Minibinder design against arsenate-mycothiol transferase ArsC1

The binder covers a patch of actinomycete ArsC1 where a strand presents valine and tryptophan side chains, bordered by a helix and by loops carrying charged residues. All structures and outcomes here are computed, and none is confirmed by experiment.

Target sequence: MTEGRPAVLFLCTHNAGRSQMALGFFTHMAGHRAVAWSGGSEPGKEINPTAVDVMAERGIDITGEYPKPWTDEIVQGADVVVTMGCGDTCPYFPGKRYENWDLPDPAGQPIEAVRPIRDDIEQRVRYLLVELNITD

Starting binder, 90 residues: QKTIDEAVEEIIEEARREGLTPEQILELGRKEMKEYRKRGTLAGFMAMLEFMQIFRIDLRRYLKEQGVSPEEIRKVMRRAKEIDEALVNQ

Structure prediction before any mutation:
């Protein structure tokens, strides 16, 4: 952390749904006050279109995002690593804060099932921002 | 020594002053990100990531100020993200 901005990394297996929705909410809400990145342990080939749609319902455009692998540098550099189903594939760095969000995988689910996942992620992001002292 | 916010602001001010195209602005951002990456330290890598995010925020705001349509802004932001991901995965 070079400027007092917290750095958050959102991980899931494919980096196509959960971690992308979390990244979208977090960056939308935090603005200049924090930095964030996302990644997957087994990146998918494209962002989940249903995730794009449910985020658009909240005015957040994630169409510019792509599934991508996490790297040791990103994990090492993050102040908080949030995992959403990547299991034991995440490297462990001493002194780093890890949070696990137990969330259903939106892949292959109808939009009606994805909306509650999106809402749960939004709530968890709001709580995380409060814990990082990013308040309005 | 220049902060991340100041580095981004200088690029946006140059864009305004010189009437730069979005591709020219993205290239200036790419050059700056490469300089952070070339330091070869974790701190340099994190500065690159911080720059990426602040740059995208400020570029979006700038394009909106310039009257660029929402659709065209979305295309530029997508291009910016592709550049970022390519640099992270080097």
């Amino acid at each position: 952390m070079t400027e007092g901005r917290p750095a958050v990394l959102f991980l899931c297996t494919h980096n196509a749904g959960r971690s992308q929705m979390a990244l979208g909410f977090f960056t939308h809400m935090a603005g200049h006050r924090a930095v964030a990145w996302s990644g997957g342990s087994e990146p998918g080939k494209e962002i989940n279109p249903t995730a794009v749609d449910v985020m658009a319902e909240r005015g957040i455009d994630i169409t510019g995002e792509y599934p991508k692998p996490w790297t040791d540098e990103i994990v090492q550099g993050a102040d908080v690593v949030v995992t959403m189903g990547c299991g034991d594939t995440c490297p462990y760095f001493p002194g780093k804060r890890y949070e696990n969000w137990d969330l259903p995988d939106p892949a292959g689910q109808p939009i009606e099932a994805v909306r509650p996942i999106r809402d749960d992620i939004e709530q968890r992001v709001r709580y995380l921002l409060v814990e990082l002292n990013i308040t309005d | 020594q220049k902060t991340i916010d100041e580095a981004v602001e200088e690029i946006i001010e140059e864009a305004r002053r010189e009437g730069l195209t979005p591709e020219q602005i993205l290239e200036l951002g790419r050059k700056e990100m490469k300089e952070y990456r070339k330091r070869g330290t974790l701190a340099g890598f994190m500065a690159m990531l911080e720059f990426m995010q602040i740059f995208r925020i400020d570029l979006r705001r700038y394009l909106k100020e310039q009257g660029v349509s929402p659709e065209e802004i979305r295309k530029v932001m997508r291009r910016a993200k592709e550049i970022d991901e390519a640099l992270v995965n080097q």

Binder helix 3 runs across the patch, from target E73, I74, Q76 and G77, over V35 and W37 on the strand, to the loop residues R5, G31 and H32. Helix 4 meets target W37 and the loop from G64 to Y66, while binder D5 and R37 form salt bridges with target R5 and E73, respectively. Mutations are always in the binder, and each candidate is compared with the parent sequence, the best design so far.

1. The L49Y variant should bind the target less tightly than the parent sequence. L49 on helix 3 rests against target W37. Tyrosine keeps that contact and reaches target I74, but binder F45 loses I74 and binder R37 loses its salt bridge with target E73. The larger ring may be displacing its neighbours. Leucine stays.

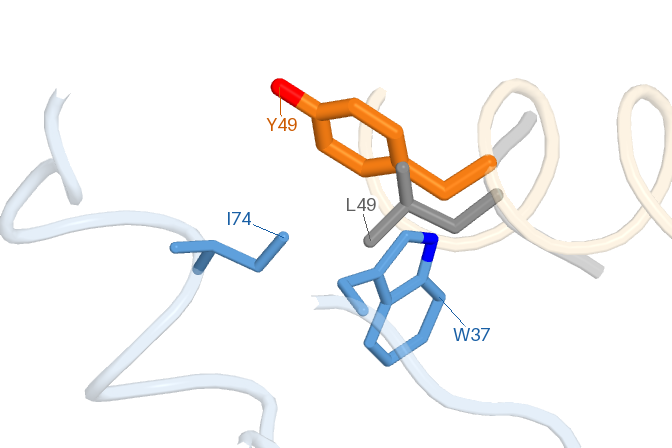
L49Y beside target W37 and I74, with the old side chain in gray, the new one in orange and target residues in blue. Dashes in these pictures mark polar contacts in a single prediction; the text counts only contacts that most of the models share.

2. My prediction is that I57S weakens binding severely. I57 on helix 3 covers target G31 and H32, and with serine the binder cannot be placed reliably, so there are no new contacts to read. A small polar side chain probably fails to supply the nonpolar cover this loop needs. The mutation is dropped.

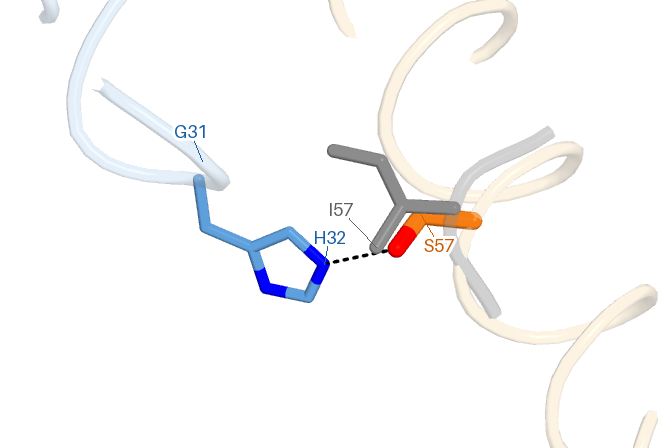
I57S with target G31 and H32.

3. Judged against the parent sequence, I54Q with R74K confers greatly diminished predicted binding. On helix 3, glutamine keeps the contacts of I54 with target R5 and H32 and adds a hydrogen bond to H32. Position 74 on helix 4 only grazes target D61 and T63, before and after. Burying a polar amide may cost more than the hydrogen bond repays, but the two mutations are not separated. Neither is kept.

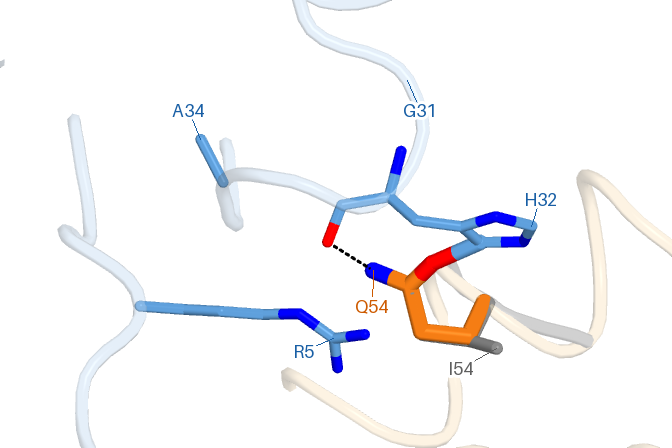
I54Q with target R5, G31, H32 and A34.

4. Computed against the parent sequence, Q53N with E85Y is positive for binding. The shorter asparagine on helix 3 stays against target V35 but loses the hydrogen bond to the backbone of target A36. On helix 4, E85 touches only target Y66, whereas tyrosine lies against target W37, Y66 and K68 and hydrogen-bonds to E65. Binder L49 also gains target I74. The broader packing is a plausible cause, though either mutation could contribute. This candidate becomes the parent sequence.

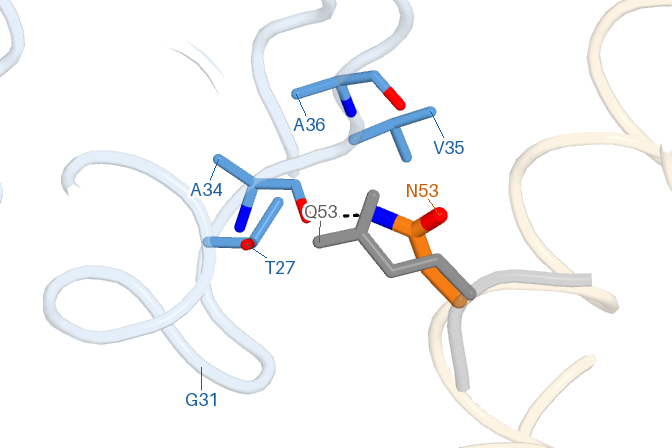
Q53N with target T27, G31, A34, V35 and A36.

5. The I54L variant should bind about as well as the parent sequence. Leucine takes over the same helix 3 contacts with target R5 and H32, which suggests that this site accepts a nonpolar side chain of this size with either branching pattern. I54 is retained.

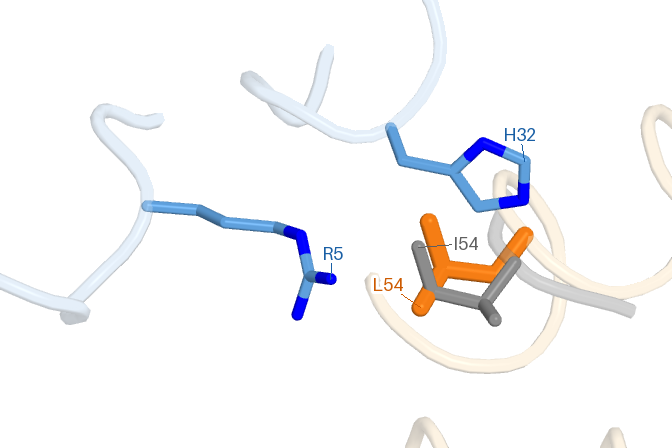
I54L with target R5 and H32.

6. I expect F45H to leave binding essentially unchanged. F45 on helix 3 lies against target E73 and I74, while histidine touches only E73. A smaller, more polar ring seems adequate here, even without the I74 contact. The parent sequence keeps phenylalanine.

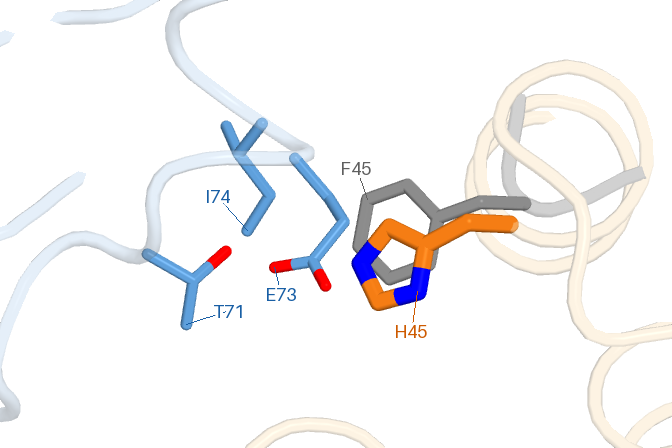
F45H with target T71, E73 and I74.

7. Relative to the parent sequence, Y85L with V88I confers no appreciable change in predicted binding. Both sit on helix 4. Leucine keeps target Y66 and K68 but gives up W37 and the hydrogen bond to E65, and residue 88 leaves target W37 to brush I74. The tyrosine's extra contacts appear dispensable, unless the two mutations offset each other. Neither is carried forward.

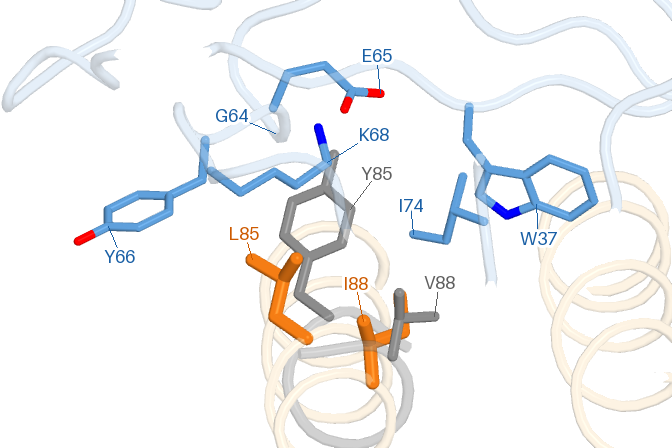
Y85L and V88I with target W37, E65, Y66, K68 and I74.

8. For E50D with V88I, the computed outcome is negative for binding. E50 on helix 3 lies along target R5 and V35 and forms a salt bridge with R5. Aspartate preserves the bridge but trades that packing for target T2, while I88 stays on target W37 as valine does. Since V88I also appears in the neutral candidate 7, I suspect the shorter acid, although neither mutation is tested alone. Both are discarded.

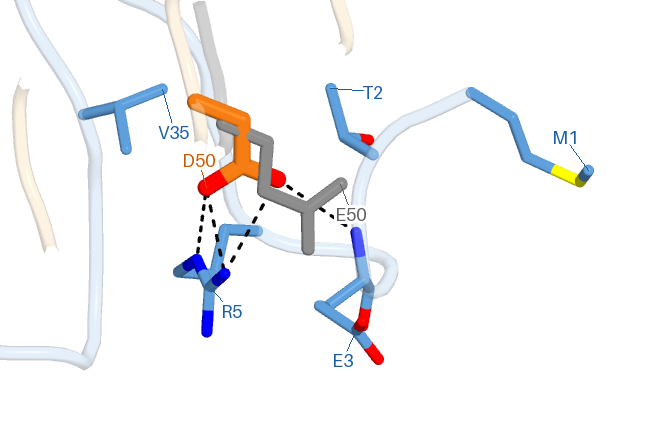
E50D with target T2, E3, R5 and V35.

9. The M46Y variant is expected to bind less tightly than the parent sequence. M46 on helix 3 touches target G77. Tyrosine adds target A7 and I74 and hydrogen-bonds to the backbone at I74 and A78, while binder L49 loses its contact with I74. The ring may crowd a space that helix 3 already fills adequately, outweighing its new contacts. Methionine stays.

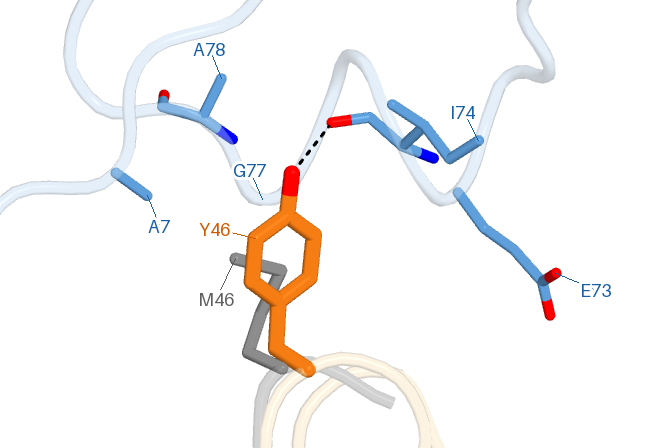
M46Y with target A7, I74, G77 and A78.

10. My prediction is that D5R with L42F weakens binding sharply. In the parent sequence, D5 on helix 1 pairs with target R5, and L42 on helix 3 sits against target E73, Q76 and G77. The candidate has no trustworthy bound arrangement. Repulsion between arginines and an oversized ring against the target helix are both possible causes. Neither mutation is kept.

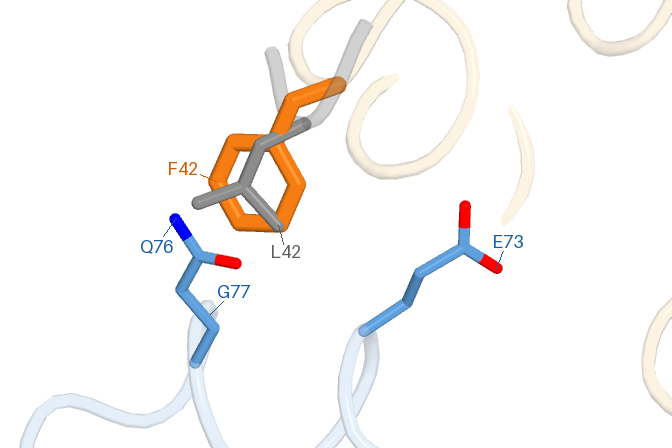
L42F with target E73, Q76 and G77.

11. Judged against the parent sequence, F45N with N53V confers much weaker modelled binding. Both lie on helix 3. N45 touches target E73 and hydrogen-bonds to it but loses target I74, and V53 meets target V35 as asparagine does. Histidine at 45 also loses I74 without penalty, so the contacts alone do not explain the drop. Removing the ring at 45 or the amide at 53 may matter. The pair is rejected.

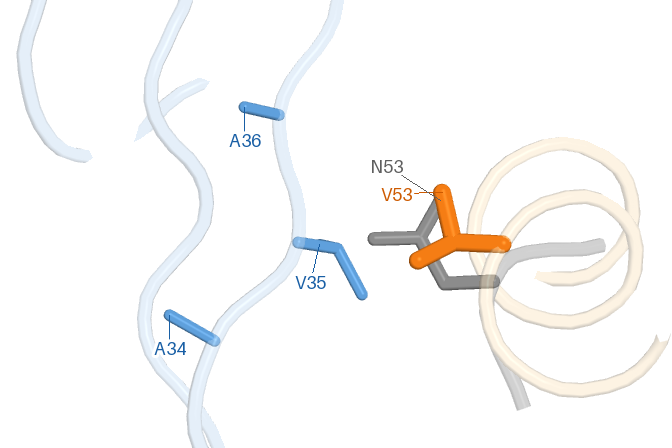
N53V with target A34, V35 and A36.

12. Computed against the parent sequence, D5G with F45P is strongly negative for binding. Glycine gives up the salt bridge to target R5, and proline keeps target E73 but loses I74. Binder I4 gains target E3, while binder L42 slips off target G77. Glycine and proline both tend to destabilize helices, so the harm may involve the backbone of helix 1, helix 3 or both. The parent sequence stands.

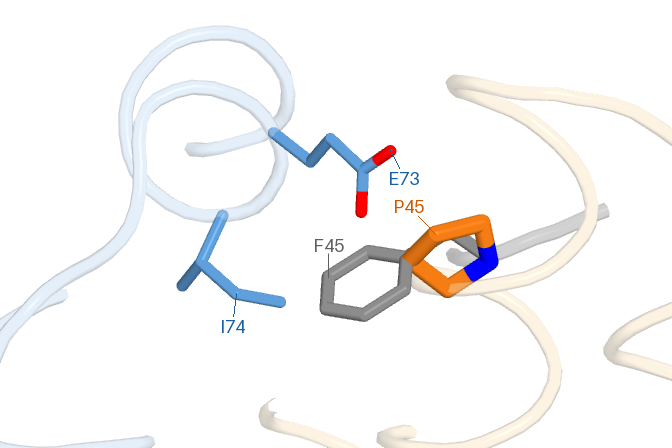
F45P with target E73 and I74.

13. The Y85I variant should bind far more tightly than the parent sequence. Isoleucine keeps the helix 4 contacts with target W37, Y66 and K68 and loses the hydrogen bond to E65. Binder K81 now lies against target W37 and Y66, and binder L49 gains target V35. A compact side chain may let its neighbours settle closer. Shape probably matters too, since leucine, tried alongside V88I, misses W37 and brings no gain. This candidate becomes the parent sequence.

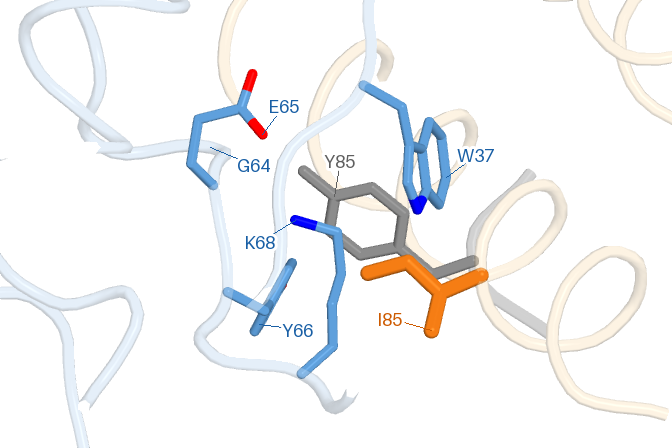
Y85I with target W37, G64, E65, Y66 and K68.

14. I expect N89V to leave binding about where it is. N89, at the end of helix 4, skims target K68, P69 and T71, and valine makes a firmer contact with P69. That contact is perhaps too exposed to add much. Asparagine is retained.

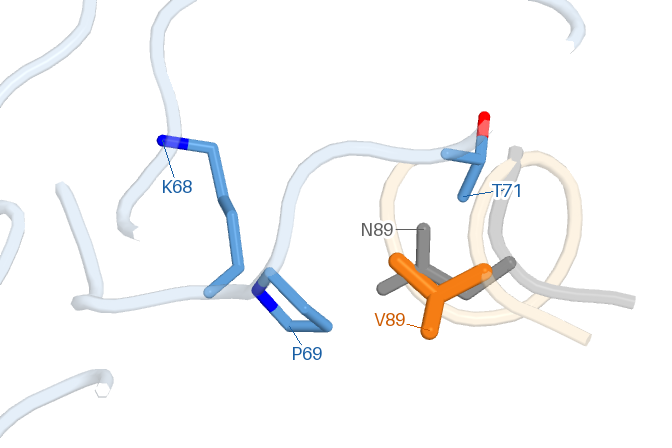
N89V with target K68, P69 and T71.

15. Compared with the parent sequence, I4N with M46S confers no real change in predicted binding. Position 4 on helix 1 loses its faint contact with target E3, and serine at 46 only brushes target M1, T2 and G77. Binder L42 loses target G77 and binder L49 loses target V35 and W37, but binder N53 gains hydrogen bonds to the target backbone at G31 and A34. These bonds may compensate for the lost packing. Neither mutation is adopted.

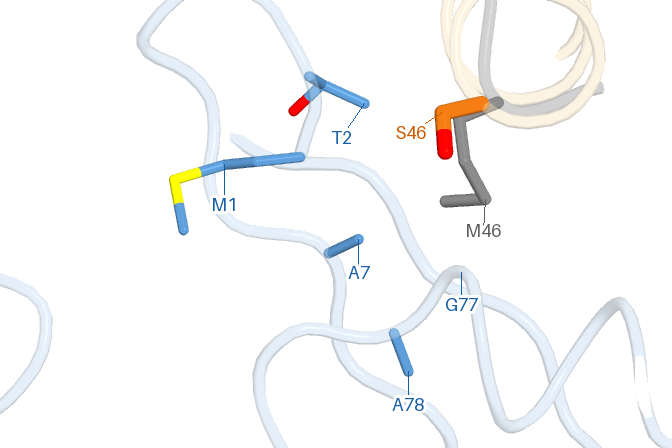
M46S with target M1, T2, A7, G77 and A78.

16. For I4R, the computed outcome is flat for binding. Where isoleucine on helix 1 hardly reaches target E3, arginine lies against it and forms a salt bridge, and binder E50 picks up target T2. An ion pair near the target's N-terminus may be too mobile or solvated to help. I4 stays.

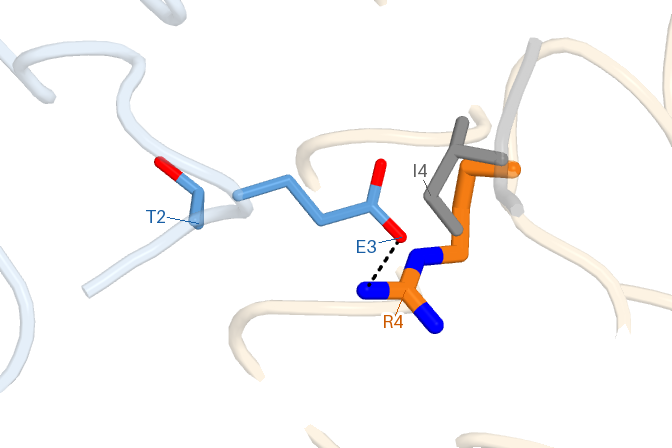
I4R with target T2 and E3.

17. The G19E variant should bind about as well as the parent sequence. Position 19 lies in a binder loop, and neither glycine nor glutamate makes lasting contact with the target, which probably explains why the added charge has so little effect. Glycine is kept.

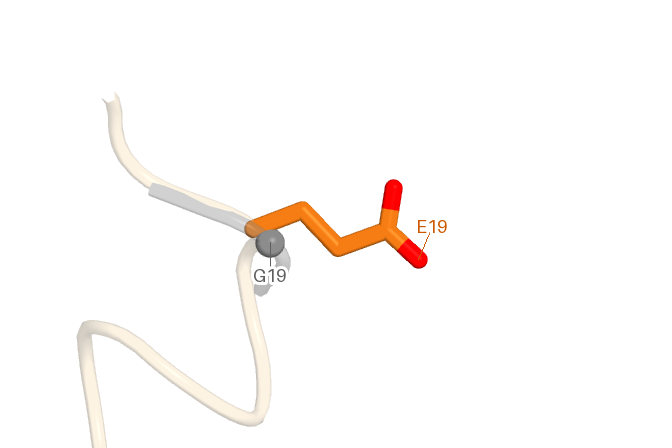
G19E, with no target residue near enough to be drawn.

The best design is candidate 13, which differs from the start by Q53N and E85I and is predicted to bind far better, with a confidently modelled interface.

Final binder: QKTIDEAVEEIIEEARREGLTPEQILELGRKEMKEYRKRGTLAGFMAMLEFMNIFRIDLRRYLKEQGVSPEEIRKVMRRAKEIDIALVNQ

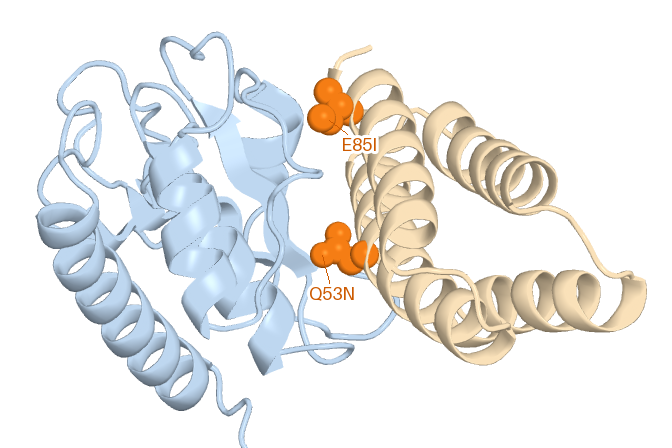
The final complex, with the target in pale blue, the binder in pale orange and the side chains changed by Q53N and E85I as orange spheres.

The predictions favor compact nonpolar packing around target V35, W37 and Y66. The clearest preference is for isoleucine at binder position 85, supported by L49, K81 and V88. Along helix 3, they favor isoleucine at 57 over target G31 and H32, and isoleucine or leucine at 54 against target R5 and H32. Position 45 accepts phenylalanine or histidine beside target E73.

Around this core, the favored design keeps salt bridges from binder D5 and E50 to target R5, from binder R37 to target E73, and from binder R56 and K81 to target E65. Binder N53 rests on target V35 and, in the final model, does reach the backbone of A36 with a hydrogen bond. The case for an acid at 5, a full-length glutamate at 50 and an amide at 53 is tentative because it rests on paired mutations.

The predictions argue against tyrosine at 46 or 49 and serine at 57. With less certainty, they also disfavor glutamine at 54, phenylalanine at 42, and asparagine or proline at 45. Added contacts at positions 4 and 89 bring no predicted gain, so this surface appears to reward a close fit at its centre more than extra interactions at its rim.